Scientist: The target is the ATP-dependent Clp protease adapter protein ClpS from Streptomyces coelicolor: MEIEKTESAEEVFAVPEPDVPWVTIVHNDPVNLMSYVTYVFQSYFGYSKDKATKLMMDVHHKGRAVVSSGSREEMERDVQAMHGYGLWATLQQDRK

The starting binder is a nanobody, numbered sequentially along its chain: QVQLVETGGGLVQPGGSLRLSCTASGFTLSKSNTHWVRQAPGKGLEWLSGILPGGDEKFYADSVKGRFTISRDNAKNTLYLQMNSLQPDDTAVYFCAKDGSRYDPNPNIYWGQGTQVTVSS

Predicted complex (target, then binder):
């Protein structure tokens, strides 16, 4: 195999992928209970009670929270999981 | 291979009580995130209660807090929902569910077949 000829086909863009991670953002939703949101953050992400509560409070009070960051593929998976739980979630690059 | 089987539903008068059971096979309840939902006739799914693997953290929707209690018997690999002070609008099909986590390659949610609870005089 071999295999070392991947540099020319896959690297079309000059965007510095390591410097601009992707994030999953959960937005406030008037339908979902604070206890449910906390449950989802602890159950899906495995976060501590303190971290899950802080993120939930940010969603409730600030209207949104960044709940995870990483590669685009990882964040797409996290967004789909949040949608499966019925939460309002979006994906974006963390350009800040 | 993952299976969840709900039992304990039935007809009950207003103010009455029922205990639902959810027997799991193909996975260990004490190592999984599990929860109860219900679906009333013509309505969507309503999350009711969840329990984390350690069993110390339990969660309830406001609509059932104080009336419903989630619990687990690890020796029987069985999840329970004790439902007290039942009212006609608690009438629904009740499901237990196993959640996937971020660390599962295929984080599927698995559901039981449901058990009917009817609250009527």
């Amino acid at each position: 195999m071999e295999i070392e000829k991947t540099e020319s086909a896959e690297e079309v863009f000059a965007v510095p992928e390591p410097d601009v991670p992707w994030v999953t953002i959960v937005h406030n939703d008037p339908v979902n209970l604070m206890s449910y949101v906390t449950y989802v953050f602890q159950s899906y992400f495995g976060y501590s009670k303190d971290k899950a509560t802080k993120l939930m409070m940010d969603v409730h009070h600030k209207g949104r929270a960044v709940v995870s960051s990483g590669s685009r593929e990882e964040m797409e998976r996290d967004v789909q999981a949040m949608h499966g739980y019925g939460l309002w979630a979006t994906l974006q690059q963390d350009r800040k | 291979q993952v299976q969840l089987v709900e039992t304990g539903g039935g007809l009950v008068q207003p103010g009455g009580s029922l205990r639902l059971s959810c027997t799991a096979s193909g996975f260990t309840l004490s190592k999984s995130n599990t929860h109860w939902v219900r679906q009333a006739p013509g309505k969507g799914l309503e999350w009711l209660s969840g329990i984390l693997p350690g069993g110390d953290e339990k969660f309830y929707a406001d609509s059932v807090k104080g009336r419903f209690t989630i619990s687990r018997d690890n020796a029987k690999n069985t999840l329970y929902l004790q439902m007290n002070s039942l009212q006609p609008d608690d009438t629904a099909v009740y499901f237990c569910a196993k959640d996937g986590s971020r660390y599962d390659p295929n984080p599927n949610i698995y559901w039981g077949q449901g058990t009917q609870v009817t609250v009527s005089s």

All structures and outcomes here are computed predictions, not assay measurements.

The first candidate carries G100P, in the binder's CDR3 loop. Would you rate it positive, negative or null for affinity?

Colleague: Positive, by the prediction, so it becomes the parent sequence. Glycine and proline both make a backbone hydrogen bond to target Y85, so the contacts don't explain the gain. Proline restricts a backbone that glycine leaves flexible, and it may hold the loop in a suitable shape.

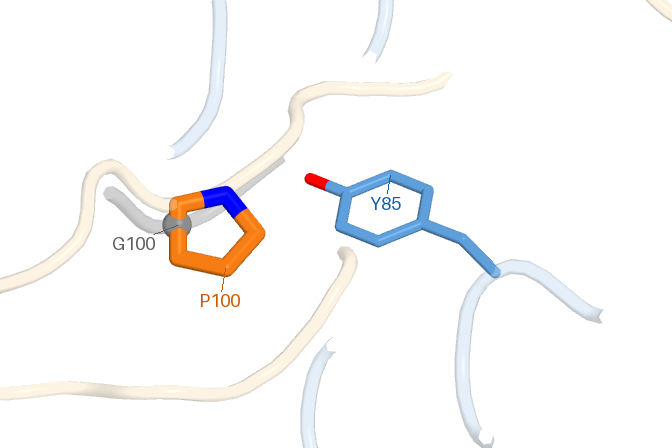
Binder mutation G100P beside target Y85, with the old residue in gray, the new one in orange and the target's in blue. Only one of the repeated predictions is pictured each time, with dashes for its possible hydrogen bonds; the discussion ignores those that don't recur across predictions.

Scientist: Is R102M, also in CDR3, good or bad news for binding?

Colleague: Very bad news, as predicted, and R102 stays. The arginine rests against target Y44, F45 and D78, shares a backbone hydrogen bond with Y44, and forms a salt bridge with D78. With methionine, the binder cannot be placed reliably on the target. Methionine is long but uncharged, so losing the charge pairing is a plausible cause.

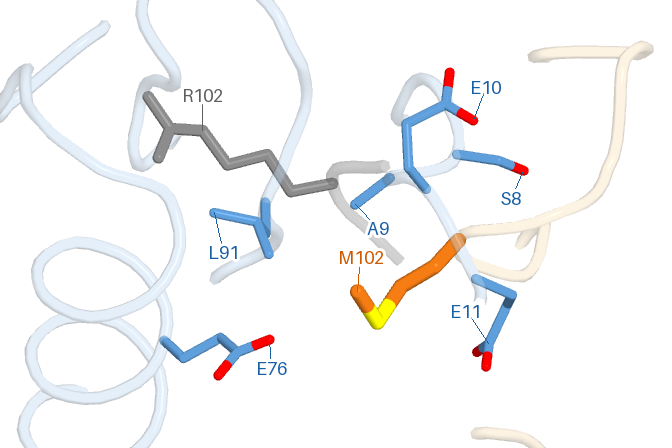
R102M, with the old binder laid onto the new pose and target S8, A9, E10, E11, E76 and L91 drawn.

Scientist: How does F59Y, in CDR2, alter the way the binder recognises the target?

Colleague: Predicted recognition is about the same, so the parent sequence keeps F59. Either ring lies against target T38 and Y39. The tyrosine adds a hydrogen bond to target Q42, and contacts appear elsewhere with target Y39, R77 and Y85, without a net benefit. A surface hydrogen bond often just replaces one to water.

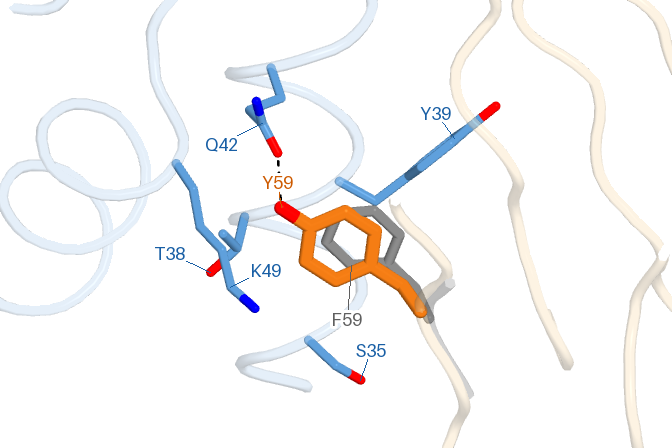
F59Y among target S35, T38, Y39, Q42 and K49.

Scientist: How would you rate N33K, in CDR1, for affinity?

Colleague: Negative in the prediction, so N33 remains. Lysine keeps the asparagine's hydrogen bond to the backbone of target S43 but loses the packing against that residue. The binder also shifts, gaining contacts with target V31, Y36 and Y39 while its L52 comes away from target Y39, Q42 and S43. The longer, charged side chain may fit only at the expense of that packing.

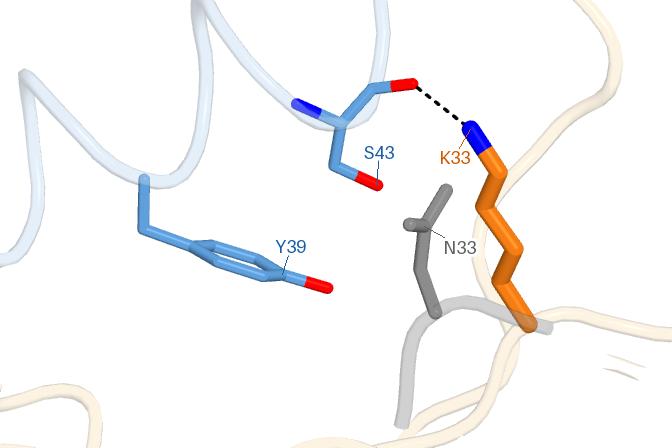
N33K with target Y39 and S43.

Scientist: What kind of news is G50M, in CDR2, for binding?

Colleague: Very bad: predicted binding is far worse, and the mutation is dropped. Binder G50 only grazes target Y39, and with methionine there is no trustworthy bound arrangement. Binder H35, W47, L52 and F59 already surround that tyrosine, so I infer that glycine leaves room which a large side chain would take away.

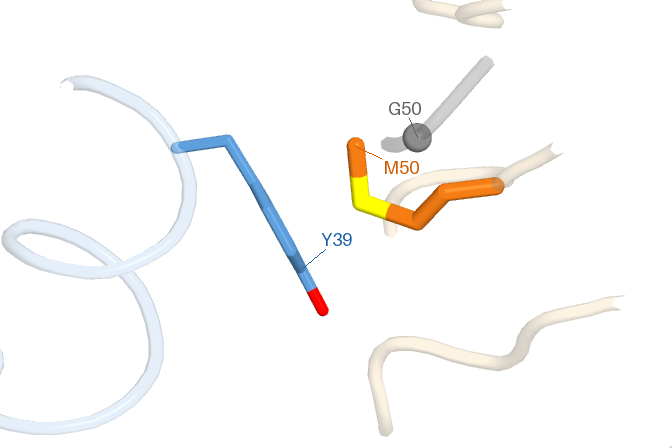
G50M next to target Y39.

Scientist: What does E57D, in the same loop, do to recognition?

Colleague: It is essentially unchanged in the prediction, and E57 stays. Glutamate hydrogen-bonds to target Q42, while the shorter aspartate hardly reaches target Q42 and K49. Meanwhile binder F59 gains packing against Q42, and binder R102 a backbone hydrogen bond to target R77. The glutamate's bond seems dispensable or easily offset.

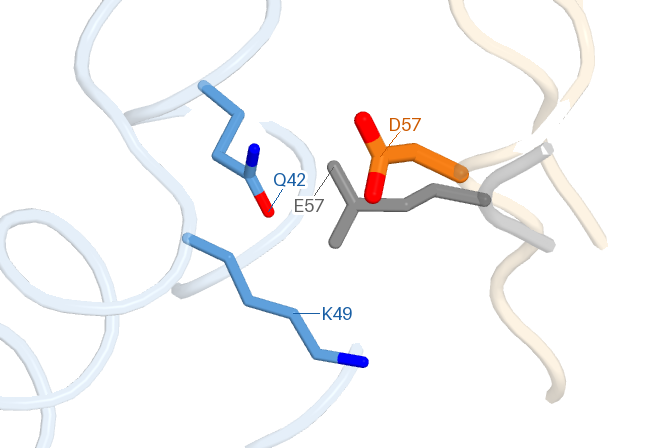
E57D with target Q42 and K49.

Scientist: This candidate combines T34M in CDR1 with D99G and I109F in CDR3. Positive, negative or null for affinity?

Colleague: Positive, as computed, and all three enter the parent sequence. Binder position 34 goes from a faint contact with target Y39 to a backbone hydrogen bond with it. D99G gives up a hydrogen bond to Y39 and most of its contact with target Y85. Binder I109 has no consistent partner, whereas F109 lies against target G84 and Y85, and binder P100 now packs against Y85 too. An aromatic ring and one less charge may suit this patch, but no single mutation can take the credit.

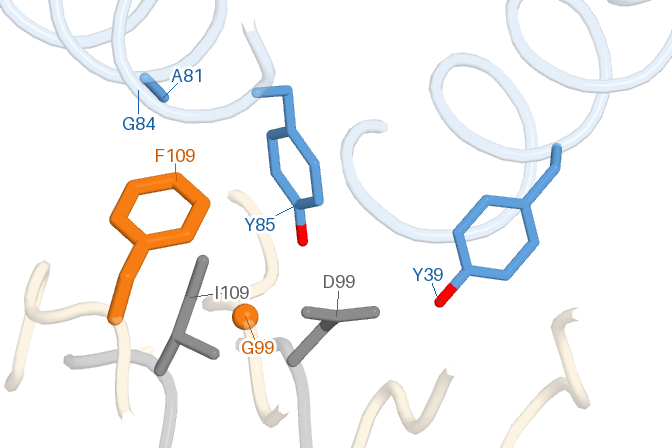
I109F and D99G with target Y39, A81, G84 and Y85.

Scientist: Are H35S, G50L and P100I, one in each CDR, good or bad news together?

Colleague: Very bad news for predicted binding, and none is kept. In the parent sequence, H35 packs against target Y39 and Y85, G50 skims Y39, and P100 both packs against and hydrogen-bonds to Y85. The candidate has no dependable placement, so its contacts can't be read. Leucine at 50 may crowd the site, as I suspect methionine does, though losing the histidine or proline could also matter.

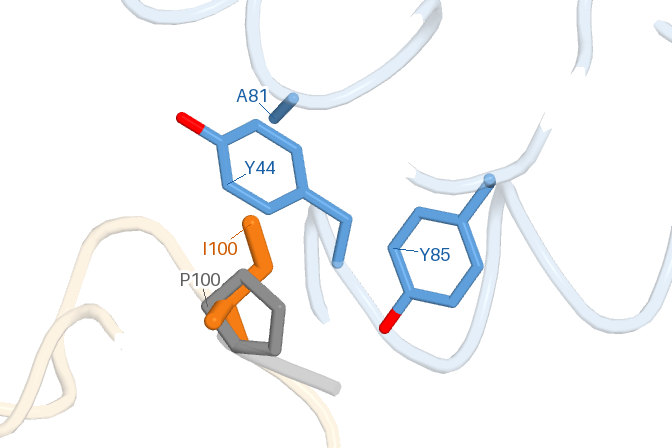
P100I with target Y44, A81 and Y85.

Scientist: How does P107L, in CDR3, change recognition?

Colleague: Predicted recognition improves, and L107 joins the parent sequence. The proline makes no lasting contact, while leucine reaches target Y44, R77, Q80 and A81. Its branched, nonpolar side chain probably suits the ring, the alanine methyl and the carbon stretches of the two polar residues. Removing proline may also free the loop to approach them.

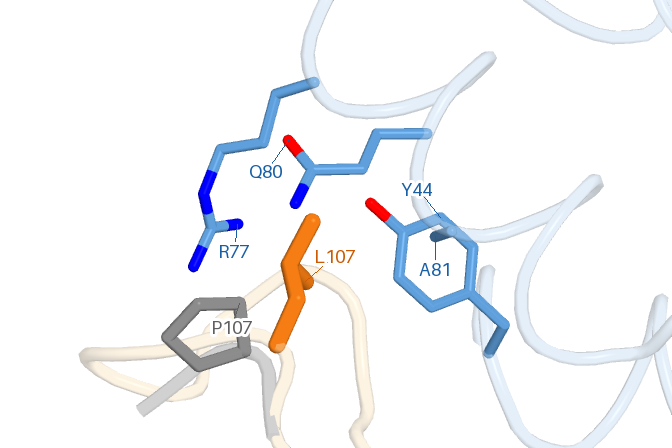
P107L with target Y44, R77, Q80 and A81.

Scientist: And your affinity rating for S101T, in the same loop?

Colleague: Slightly positive in the prediction, so it is carried forward. Serine brushes target S43 and Y44, and threonine adds only a light touch on target R77. That explains little, although its branched side chain may steady the loop.

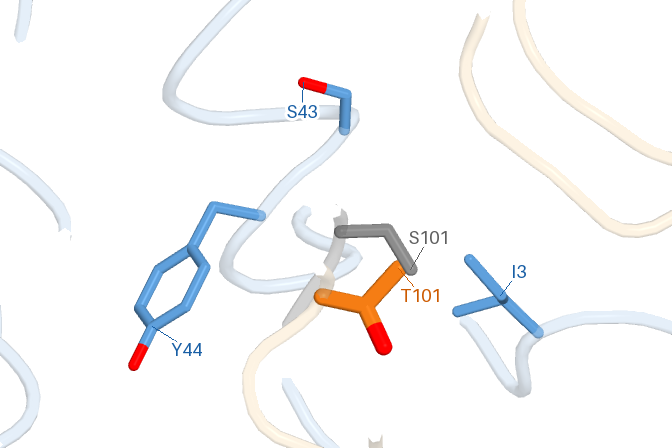
S101T with target I3, S43 and Y44.

Scientist: Take N33S in CDR1 with Y103R and L107P in CDR3. Is that good or bad news for binding?

Colleague: Neither, according to the prediction, so the parent sequence stands. Binder S33 packs against target Y39 as well as the asparagine's partner, S43. Y103R loses a marginal contact with target F45, and L107P loses its packing against target R77, Q80 and A81. Backbone hydrogen bonds from binder R102 and D104 to R77 also go, while packing appears against target K49 and D78. Gains may be balancing losses, but the three effects can't be separated here.

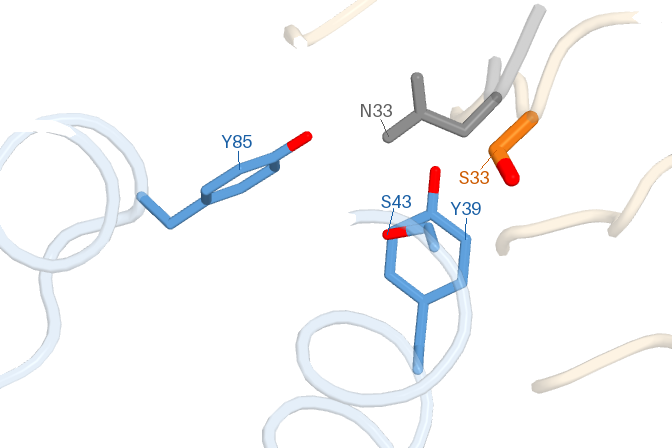
N33S with target Y39, S43 and Y85.

Scientist: How does recognition respond to G50L and E57N in CDR2, plus T101S in CDR3?

Colleague: It is predicted to worsen sharply, and all three are discarded. The original residues make only glancing contacts: G50 with target Y39, E57 with target Q42 and K49, and T101 with target S43, Y44 and R77. Yet the candidate finds no convincing position on the target. I suspect G50L, since every candidate that enlarges position 50 fares this way, though leucine is not tested alone.

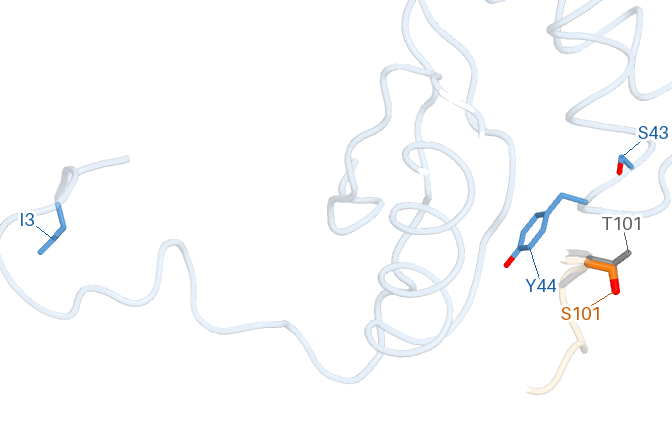
T101S with target I3, S43 and Y44.

Scientist: Does N106D, in CDR3, rate as positive, negative or null?

Colleague: Null for predicted affinity, so N106 stays. Both side chains sit at the edge of contact with target R77, and the new negative charge forms no salt bridge with it. Binder W47 also loses its packing against target S35, with little overall effect. Having an opposite charge nearby is apparently not enough.

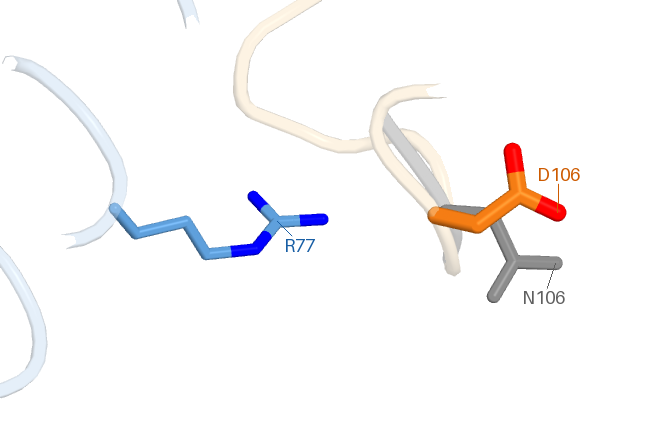
N106D near target R77.

Scientist: Is F109S, also in CDR3, good or bad news?

Colleague: Neither: predicted binding is about the same, and F109 is retained. Serine loses the ring's packing against target G84 and Y85, while binder E57 picks up a contact with target K49. So the ring looks dispensable in this parent sequence, which cautions against crediting it for the earlier gain alongside T34M and D99G.

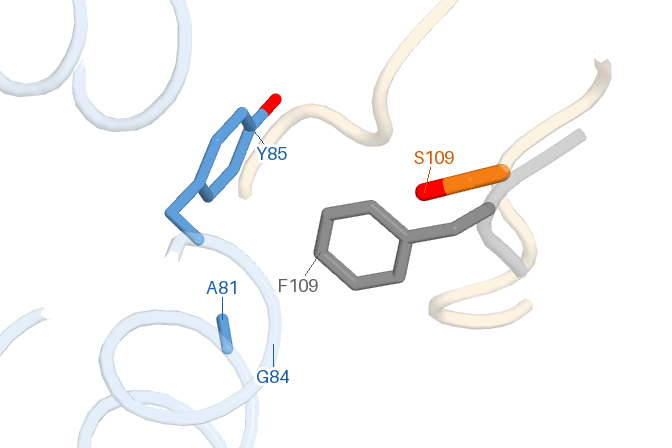
F109S with target A81, G84 and Y85.

Scientist: How does L107P on its own alter recognition?

Colleague: Predicted recognition worsens, so L107 stays. Leucine's packing against target R77, Q80 and A81 shrinks to a faint touch on Q80, and binder R102 loses its backbone hydrogen bond to R77. This agrees with the gain from P107L, and suggests that N33S, Y103R or both compensate when they accompany the proline.

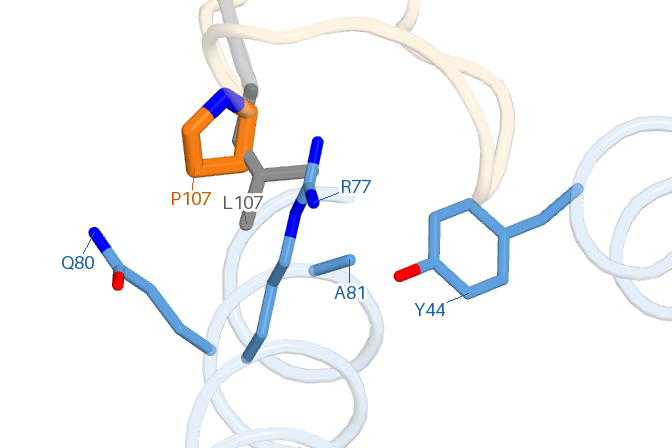
L107P with target Y44, R77, Q80 and A81.

Scientist: Which design comes out best overall?

Colleague: The one carrying T34M, D99G, G100P, S101T, P107L and I109F. It is predicted to bind far better than the starting nanobody, with a confidently modelled interface.

Its sequence is: QVQLVETGGGLVQPGGSLRLSCTASGFTLSKSNMHWVRQAPGKGLEWLSGILPGGDEKFYADSVKGRFTISRDNAKNTLYLQMNSLQPDDTAVYFCAKGPTRYDPNLNFYWGQGTQVTVSS

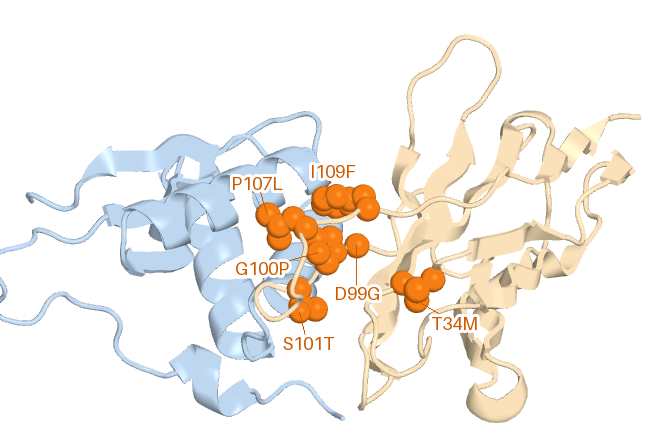
The final complex, with the target in pale blue, the binder in pale orange and the side chains that differ from the start as orange spheres.

Scientist: What does this target want from a binder?

Colleague: The predictions favor covering two neighbouring patches. Around the target helix bearing Y39, they favor aromatic and nonpolar packing from binder H35, W47, L52 and F59, supported by backbone hydrogen bonds from M34 and Y60. Tyrosine serves about equally at binder position 59, as does aspartate at 57. Position 50 is best left as glycine, and 33 does better with asparagine than lysine.

On the patch formed by target Y44, F45 and the helix from R77 to Y85, they favor a CDR3 with arginine at 102 to pair with target D78, leucine at 107 for packing, proline at 100 and, slightly, threonine at 101. The ring at binder position 109 appears optional.

They argue against bulk at binder position 50, trading R102 for an uncharged residue like methionine, and putting proline at 107 on its own. An extra surface hydrogen bond or a loosely placed charge is not enough to improve predicted binding.